Designing a nanobody against ribosomal protein bS20

The target is bacterial small ribosomal subunit protein bS20: MANHRSAEKRDRQSIKRRERNRSRVSRLRTQIKKLRAAVEAGEQDKAREMLPGTLGLIDRTAQKGAIHANAAARRKSRLTKLVQGAQG

The starting nanobody, numbered sequentially along its chain, is: DVQLVESGGGLVQPGGSLRLSCAASGRTSSVAAYGWFRQAPGKEREFIGAIRWSDGKAYYALSEKGRFTISRDNSKNTLYLQMNSLRPEDTAVYYCAAIVITPSNPDGEYRYWGQGTLVTVSS

Predicted complex (target, then binder):
């Protein structure tokens, strides 16, 4: 059986990982909100400039395990449609 | 650090074509995307388009209207901008830039920039 010391170490690491993941998701939400706001304001070139960075942030957030791969794929697809579908 | 060097600029007549290159070196494994920008005299820097490194998909500014194509050579860490049907208003210094996403810099902004290459379109 794992000793008491090993279980405590795993608990501390799990707590830190959850906190980092919540922070990563919060930063991603903030970036997505900025991108959506640019689209809503009609700033289409600004939104297109922001899109590759926002997609990269989604990728990194999924790579770190803070969101599931399926959720990342859906968010990337929806944001790409939103920004590129807003073209005139 | 990522180092970017643009090349291929020069003088071209209206209606002509030009291909710009951007060679990337350094910590390129951390690059999520590369972009092309330009700045005409007396104007603010303008986004042209970008390419995601992971899948090679390109994204263009709406104003570009299909005259410019972004591509890459993954084996050479080189980004290209093919410019067709050039007009005098395309005269500018053209820059490439890179988005590096790290734990300390998670915002997905263009942090590294080349020195630029001048394109002059003149009859």
């Amino acid at each position: 059986m794992a000793n008491h010391r090993s279980a405590e170490k795993r608990d501390r690491q799990s707590i830190k990982r959850r906190e980092r993941n919540r922070s990563r998701v919060s930063r991603l939400r903030t970036q997505i909100k900025k991108l959506r706001a640019a689209v809503e304001a009609g700033e289409q070139d600004k939104a297109r400039e922001m899109l590759p960075g926002t997609l990269g942030l989604i990728d990194r957030t999924a790579q770190k395990g803070a969101i599931h791969a399926n959720a990342a794929a859906r968010r990337k697809s929806r944001l790409t449609k939103l920004v590129q579908g807003a073209q005139g | 650090d990522v180092q970017l060097v643009e090349s291929g600029g020069g003088l071209v007549q209206p209606g002509g074509s030009l291909r710009l290159s951007c060679a990337a070196s350094g910590r390129t494994s951390s690059v999520a995307a590369y972009g092309w920008f330009r700045q005409a005299p007396g104007k603010e820097r303008e986004f042209i388009g970008a390419i995601r490194w992971s899948d090679g998909k390109a994204y263009y500014a709406l104003s570009e209207k299909g005259r410019f194509t972004i591509s890459r050579d993954n084996s050479k860490n080189t980004l290209y901008l093919q410019m067709n049907s050039l007009r005098p208003e395309d005269t500018a210094v053209y820059y490439c830039a890179a988005i590096v996403i790290t734990p300390s810099n998670p915002d997905g902004e263009y942090r590294y920039w080349g020195q630029g290459t001048l394109v002059t379109v003149s009859s």

All structures and changes in binding described here are computational predictions, not measurements.

The Ser54Arg, Thr102Pro and Gly108His variant is predicted to bind far less avidly than the running best, the starting nanobody. Originally, binder Ser54 in the CDR2 loop grazes target Asp59. In CDR3, Gly108 grazes target Gly53 and Thr102 has no steady partner. An arginine near an aspartate looks attractive, but the variant has no reliable binding pose, so no single replacement can be blamed.

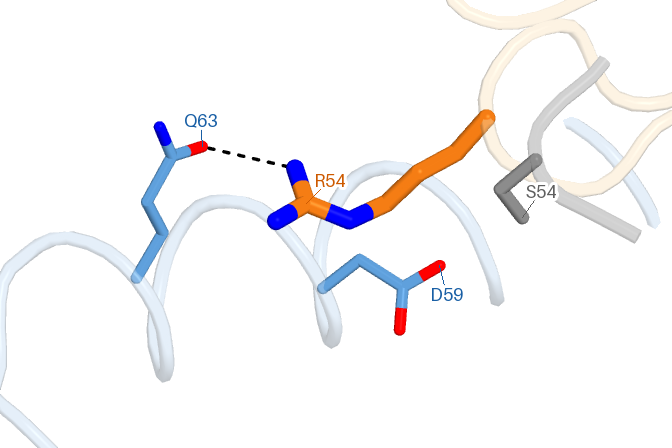
Ser54Arg is shown near target Asp59 and Gln63, with the old side chain gray, the new one orange and target residues blue. In every panel, a dashed line is a polar contact in that particular model; some don't hold up in repeat predictions, and the text doesn't count them.

Against the running best, the Asp107Pro, Gly108Asp and Tyr110Ile variant loses on predicted affinity. In CDR3, Asp107 only brushes target Gln31, whereas Pro107 rests against target Arg27 and Thr30 and makes a backbone hydrogen bond to target Lys34. However, the other two positions lose their light contacts and the pose shifts, separating binder Pro106 from target Arg27 and binder Ile101 from target Gly56. The new contacts apparently do not repay the rearrangement.

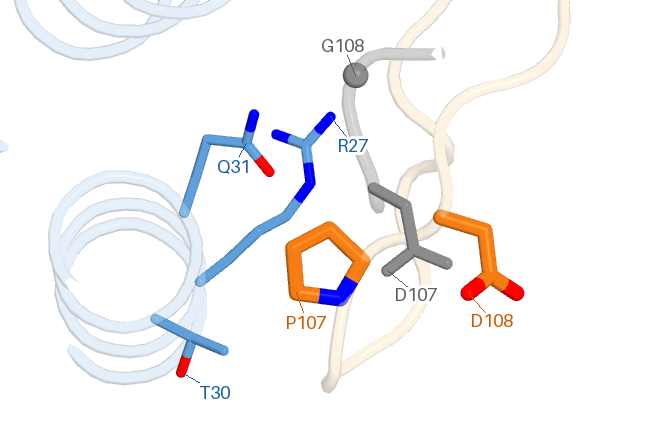
Asp107Pro and Gly108Asp are shown with target Arg27, Thr30 and Gln31, with the old binder laid onto the new pose.

What is modeled next is Ser54Phe, Tyr59Arg and Ile101Val, and the combination appears to impair binding severely. In the running best, CDR2 Tyr59 covers a nonpolar patch of target Leu51, Pro52 and Leu55, while CDR3 Ile101 lies against target Gly56, Leu57 and Arg60. No dependable pose emerges for the variant. Putting a charge on the first patch and shortening the side chain on the second could both be costly.

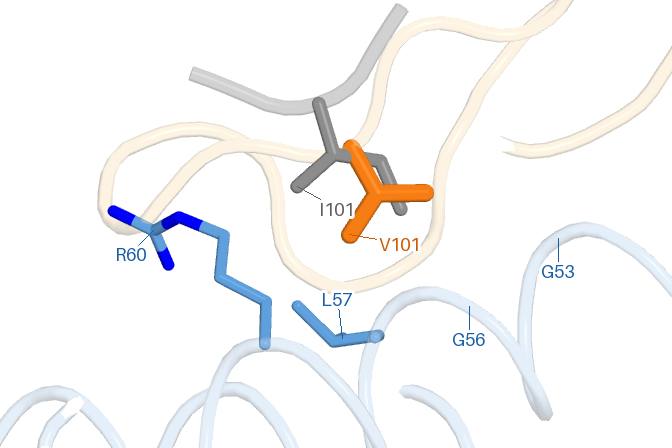
Ile101Val is laid onto the earlier pose beside target Gly53, Gly56, Leu57 and Arg60.

Grafting Arg52Lys, Tyr59Lys and Gly108Gln onto the running best greatly loosens its predicted grip. Binder Arg52, in CDR2, leans on target Leu55 and forms a salt bridge with target Asp59, although it also sits near the positive target Lys76. Lysine keeps that charge with a different reach, while Lys59 brings a charge to the nonpolar patch. Either might hurt, but the variant cannot be placed with confidence.

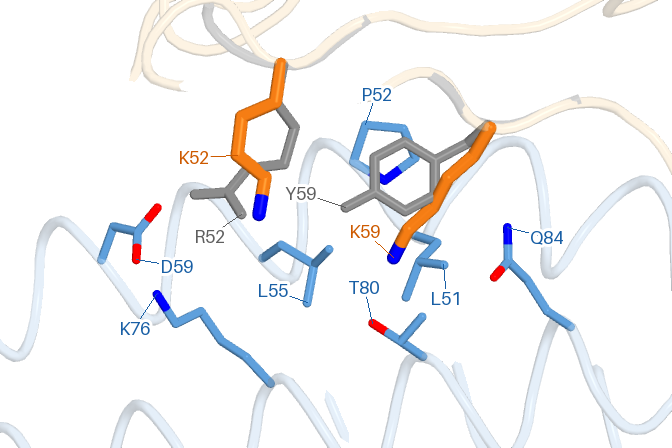
Tyr59Lys and Arg52Lys are laid onto the earlier pose near target Leu51, Pro52, Leu55, Asp59 and Lys76.

The Ala50Leu, Tyr59Phe and Ile101Met variant is predicted to be a much weaker binder than the running best. All three new side chains are hydrophobic, yet the pose becomes uncertain. The small CDR2 residue Ala50 sits directly against target Pro52, so leucine may simply not fit, though its effect cannot be separated from the other two.

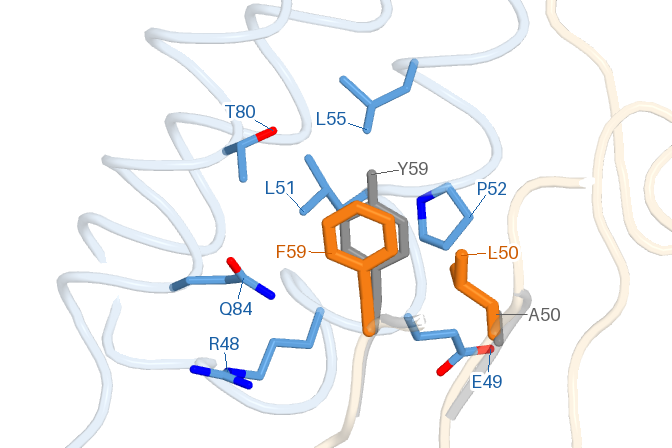
Tyr59Phe and Ala50Leu are laid onto the earlier pose near target Leu51, Pro52 and Leu55.

Introduce Ala32Asp and what you get is a decline in predicted binding. Ala32, in CDR1, just reaches target Gly56. Aspartate forms a salt bridge with target Arg60, and another appears between binder Asp107 and target Lys34. These gains do not explain the decline. One possibility is that stripping water from the new charge costs more than pairing it returns.

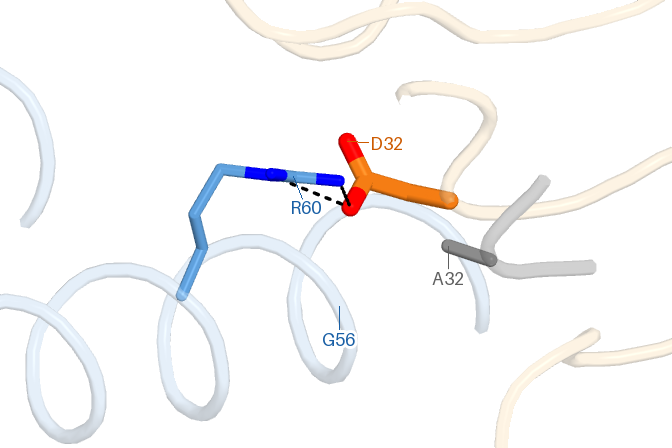
Ala32Asp is shown with target Gly56 and Arg60.

The Lys57Tyr, Tyr59Leu and Ile101Trp variant is expected to bind about as well as the running best. In CDR2, Lys57 has no steady partner, but Tyr57 hydrogen-bonds to target Gln84. Binder Leu59 keeps target Leu51 while trading Pro52 and Leu55 for Arg48 and Gln84, and binder Trp101 covers the same residues as isoleucine. Elsewhere, binder Ser63 gains a hydrogen bond to target Asp45, while binder Arg52 loses both its salt bridge and its like-charge neighbor. The changes seem to cancel, and none is kept.

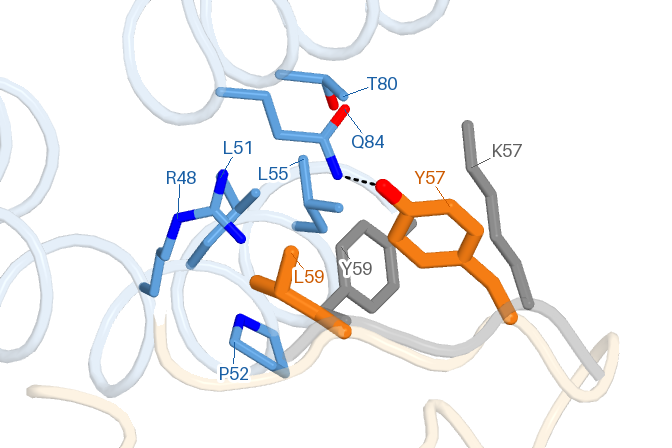
Tyr59Leu and Lys57Tyr are shown with target Arg48, Leu51, Pro52, Leu55 and Gln84.

Against the running best, the Tyr59Arg, Ile101Gln and Pro103Ala variant loses heavily on predicted affinity. CDR3 Pro103 only skims target Arg27 and Arg60, whereas binder Tyr59 and Ile101 each cover a patch of target helix. Making those two more polar is the likelier problem, although there is no trustworthy pose to confirm it.

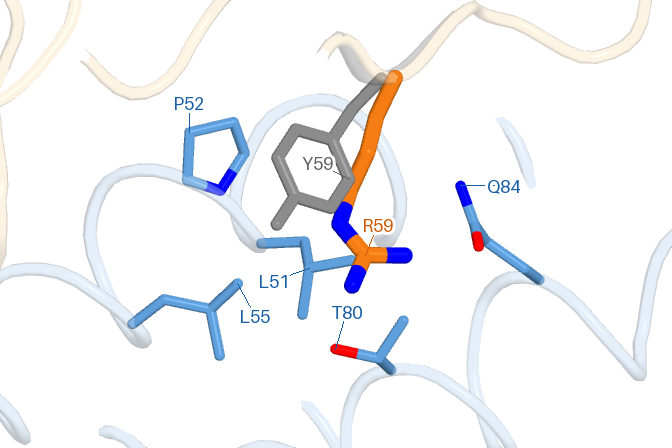
Tyr59Arg is laid onto the earlier pose beside target Leu51, Pro52 and Leu55.

Modeled on its own, Ile99Gln appears to impair binding severely. Ile99, in CDR3, rests on target Gly53, and with glutamine no convincing pose remains. A glycine leaves the helix backbone exposed, and that shallow surface may suit a compact hydrophobic partner better than a flexible amide.

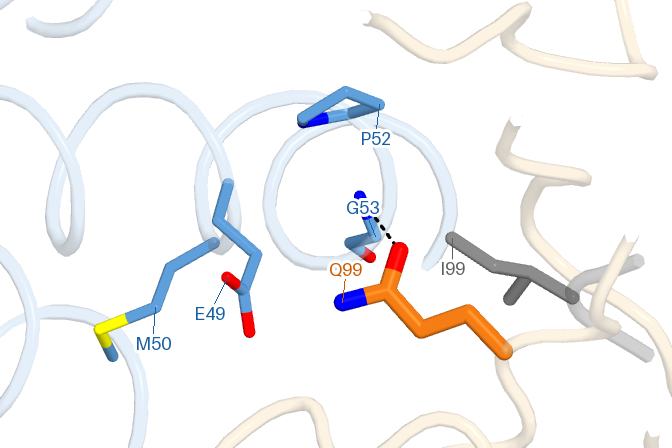
Ile99Gln is shown with target Glu49, Met50, Pro52 and Gly53.

Grafting Tyr59Met, Gly108Tyr and Tyr110Val onto the running best sharply loosens its computed grip. The variant removes the ring covering target Leu51, Pro52 and Leu55, adds bulk near target Gly53, and shrinks a residue that brushes target Glu49 and Pro52. With the pose unresolved, any of these could contribute.

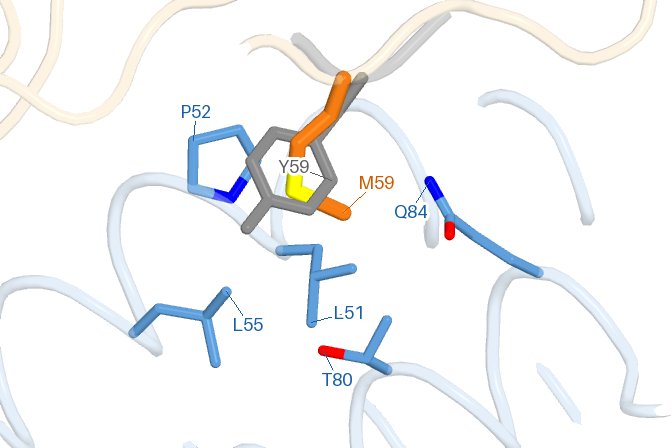
Tyr59Met is shown with target Leu51, Pro52 and Leu55.

The Ile99Leu variant is predicted to be a far weaker binder than the running best. Leucine matches isoleucine in size and is similarly hydrophobic, yet the contact with target Gly53 gives way to an uncertain pose. Polarity alone therefore cannot explain binder position 99. Both leucine and glutamine lack isoleucine's branch next to the backbone, which suggests that shape matters here.

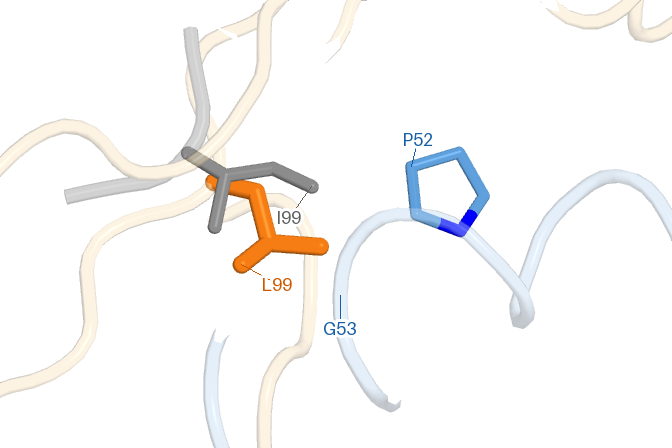
Ile99Leu is shown with target Pro52 and Gly53.

Introduce Arg52Leu, Ser54Phe and Tyr59Trp and you get essentially no shift in predicted binding. Binder Leu52 lies against target Pro52 and Leu55, giving up both the attraction to target Asp59 and the repulsion from target Lys76. Binder Trp59 keeps target Leu51 and Pro52 and exchanges Leu55 for Thr80 and Gln84. Binder Phe54, like serine, only grazes target Asp59. The nonpolar patch stays covered, which may explain the tie, and the starting nanobody remains the running best.

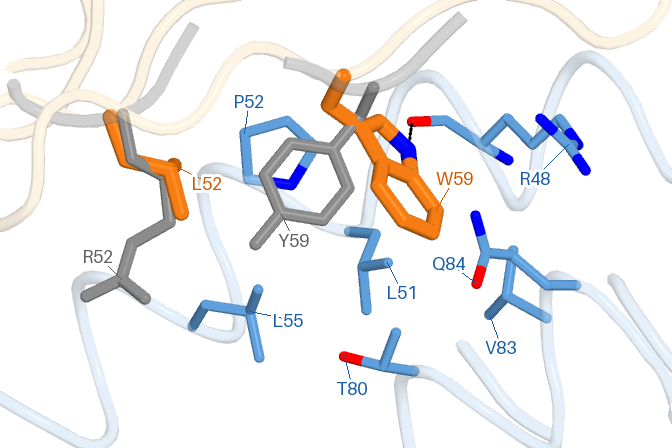
Tyr59Trp and Arg52Leu are shown with target Leu51, Pro52, Leu55, Thr80 and Gln84.

The Arg52Trp, Pro103Tyr and Gly108Tyr variant is expected to bind less avidly than the running best. It removes the arginine that pairs with target Asp59 and puts large rings at two CDR3 positions that had only glancing contacts. Crowding is plausible, but the pose is too uncertain to say where.

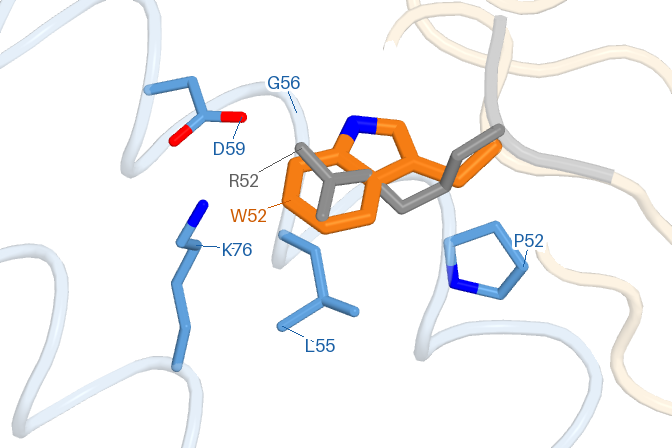
Arg52Trp is shown with target Leu55, Asp59 and Lys76.

Against the running best, the Gly108Pro variant wins on predicted affinity by a wide margin. Where glycine merely grazes target Gly53, proline nestles against target Gln31, Gly53 and Leu57. Binder Tyr110 also gains a hydrogen bond to the backbone of target Glu49. The compact ring probably fills a small hollow and may stiffen CDR3 in a useful shape. Histidine, aspartate, glutamine and tyrosine here all belonged to losing variants, though always alongside other replacements. Gly108Pro is carried forward in the new running best.

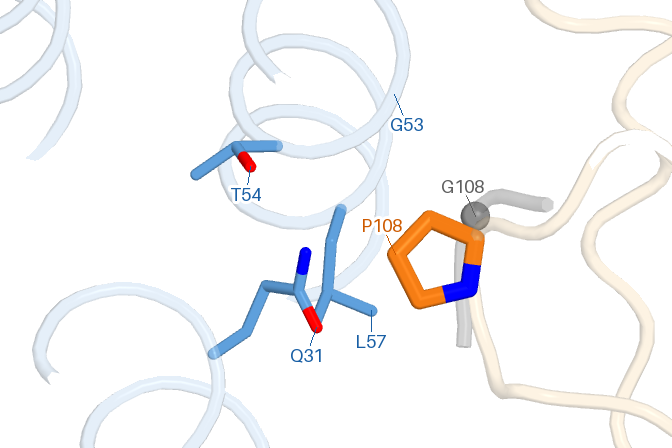
Gly108Pro is shown with target Gln31, Gly53, Thr54 and Leu57.

What is modeled in this case is Arg52Leu, Thr102Ser and Pro108Gly, and together they appear to leave binding about the same. Restoring glycine gives up the proline's packing and the hydrogen bond from binder Tyr110, while Ser102 drops a faint contact with target Arg60. Meanwhile, binder Leu52 keeps target Leu55 without placing a charge near target Lys76, and binder Ser54 gains a hydrogen bond to target Asp59. Since proline alone helped so much, the other replacements probably compensate for its loss. The running best is unchanged.

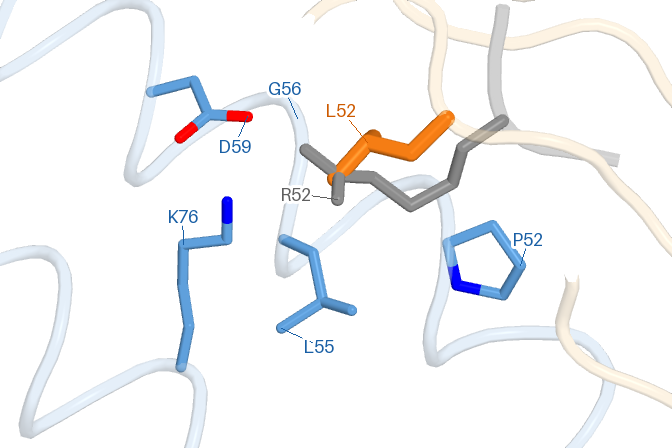
Arg52Leu is shown with target Pro52, Leu55, Asp59 and Lys76.

Grafting Arg52Leu, Trp53Ser and Ser104Asn onto the running best improves its predicted grip. With Pro108 retained, binder Leu52 again rests on target Leu55, and binder Ser54 both hydrogen-bonds to and presses against target Asp59. Binder Ala32 gains contact with target Gly56, although Ile99 loses its packing on target Gly53 and framework Leu62 lets go of target Gln44 and Asp45. Binder positions 53 in CDR2 and 104 in CDR3 have no steady contacts before or after. Relieving repulsion from target Lys76 while still giving Asp59 a partner is a reasonable explanation, but indirect effects of the other two replacements remain possible. All three are carried forward.

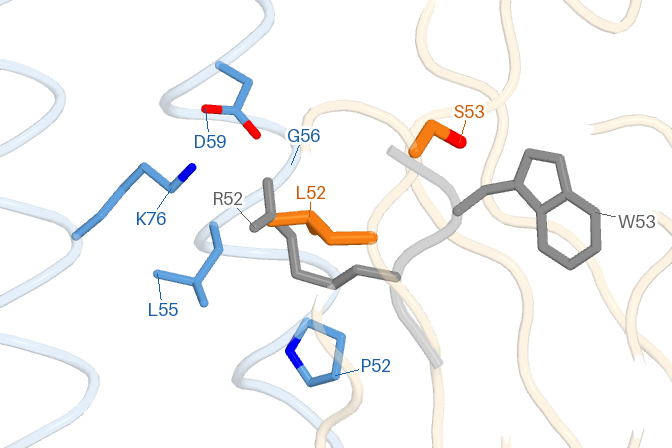
Arg52Leu and Trp53Ser are shown with target Leu55, Gly56, Asp59 and Lys76.

The Ala33Arg variant is predicted to be a much weaker binder than the running best. Ala33, in CDR1, lightly touches target Pro52, and with arginine there is no credible pose. A long, charged side chain probably finds too little room beside this nonpolar part of the helix, and the replacement is dropped.

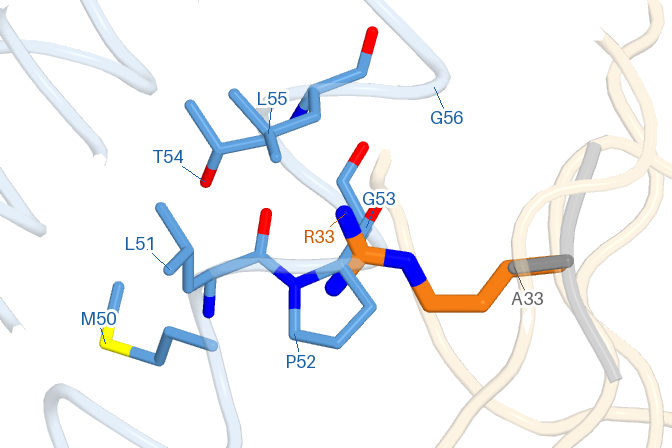
Ala33Arg is laid onto the earlier pose beside target Pro52, Gly53, Leu55 and Gly56.

The best design overall carries Arg52Leu, Trp53Ser, Ser104Asn and Gly108Pro, and is predicted to bind far better than the starting nanobody: DVQLVESGGGLVQPGGSLRLSCAASGRTSSVAAYGWFRQAPGKEREFIGAILSSDGKAYYALSEKGRFTISRDNSKNTLYLQMNSLRPEDTAVYYCAAIVITPNNPDPEYRYWGQGTLVTVSS

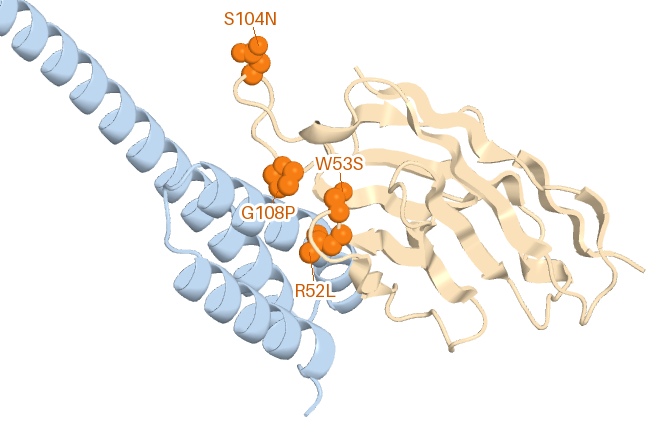
The whole final complex is shown with the target pale blue, the binder pale orange and the side chains that differ from the start as orange spheres.

The predictions favor a binder that covers the target helix from Arg48 to Arg60 with closely fitted, mostly nonpolar side chains. In CDR3, the clearest preference is proline at 108, against target Gln31, Gly53 and Leu57. Binder Ile101 covers target Leu57 and Arg60, and binder Pro106 meets target Arg27. Isoleucine is favored at binder position 99 over leucine or glutamine, although that comparison comes from the starting design and its packing fades in the final one.

In CDR2, the predictions favor a small Ala50 against target Pro52 and a large, uncharged residue at 59 over target Leu51, Pro52 and Leu55. Tyrosine serves there, and tryptophan and leucine appear in tied combinations, but phenylalanine and methionine appear in losing ones, so hydrophobicity is no guarantee. Binder Leu52 suits target Leu55, though it is never tested alone. Polar contacts sit alongside, where binder Ser54 hydrogen-bonds to target Asp59 and binder Asp55 pairs with target Lys76. Framework Phe47 and Leu62 support the other end, around target Arg48.

The predictions disfavor aspartate at binder position 32 and arginine at 33, where alanine does better, and every combination with a positive charge at binder position 59 fares badly. On this surface, they reward a snug fit more than an extra salt bridge.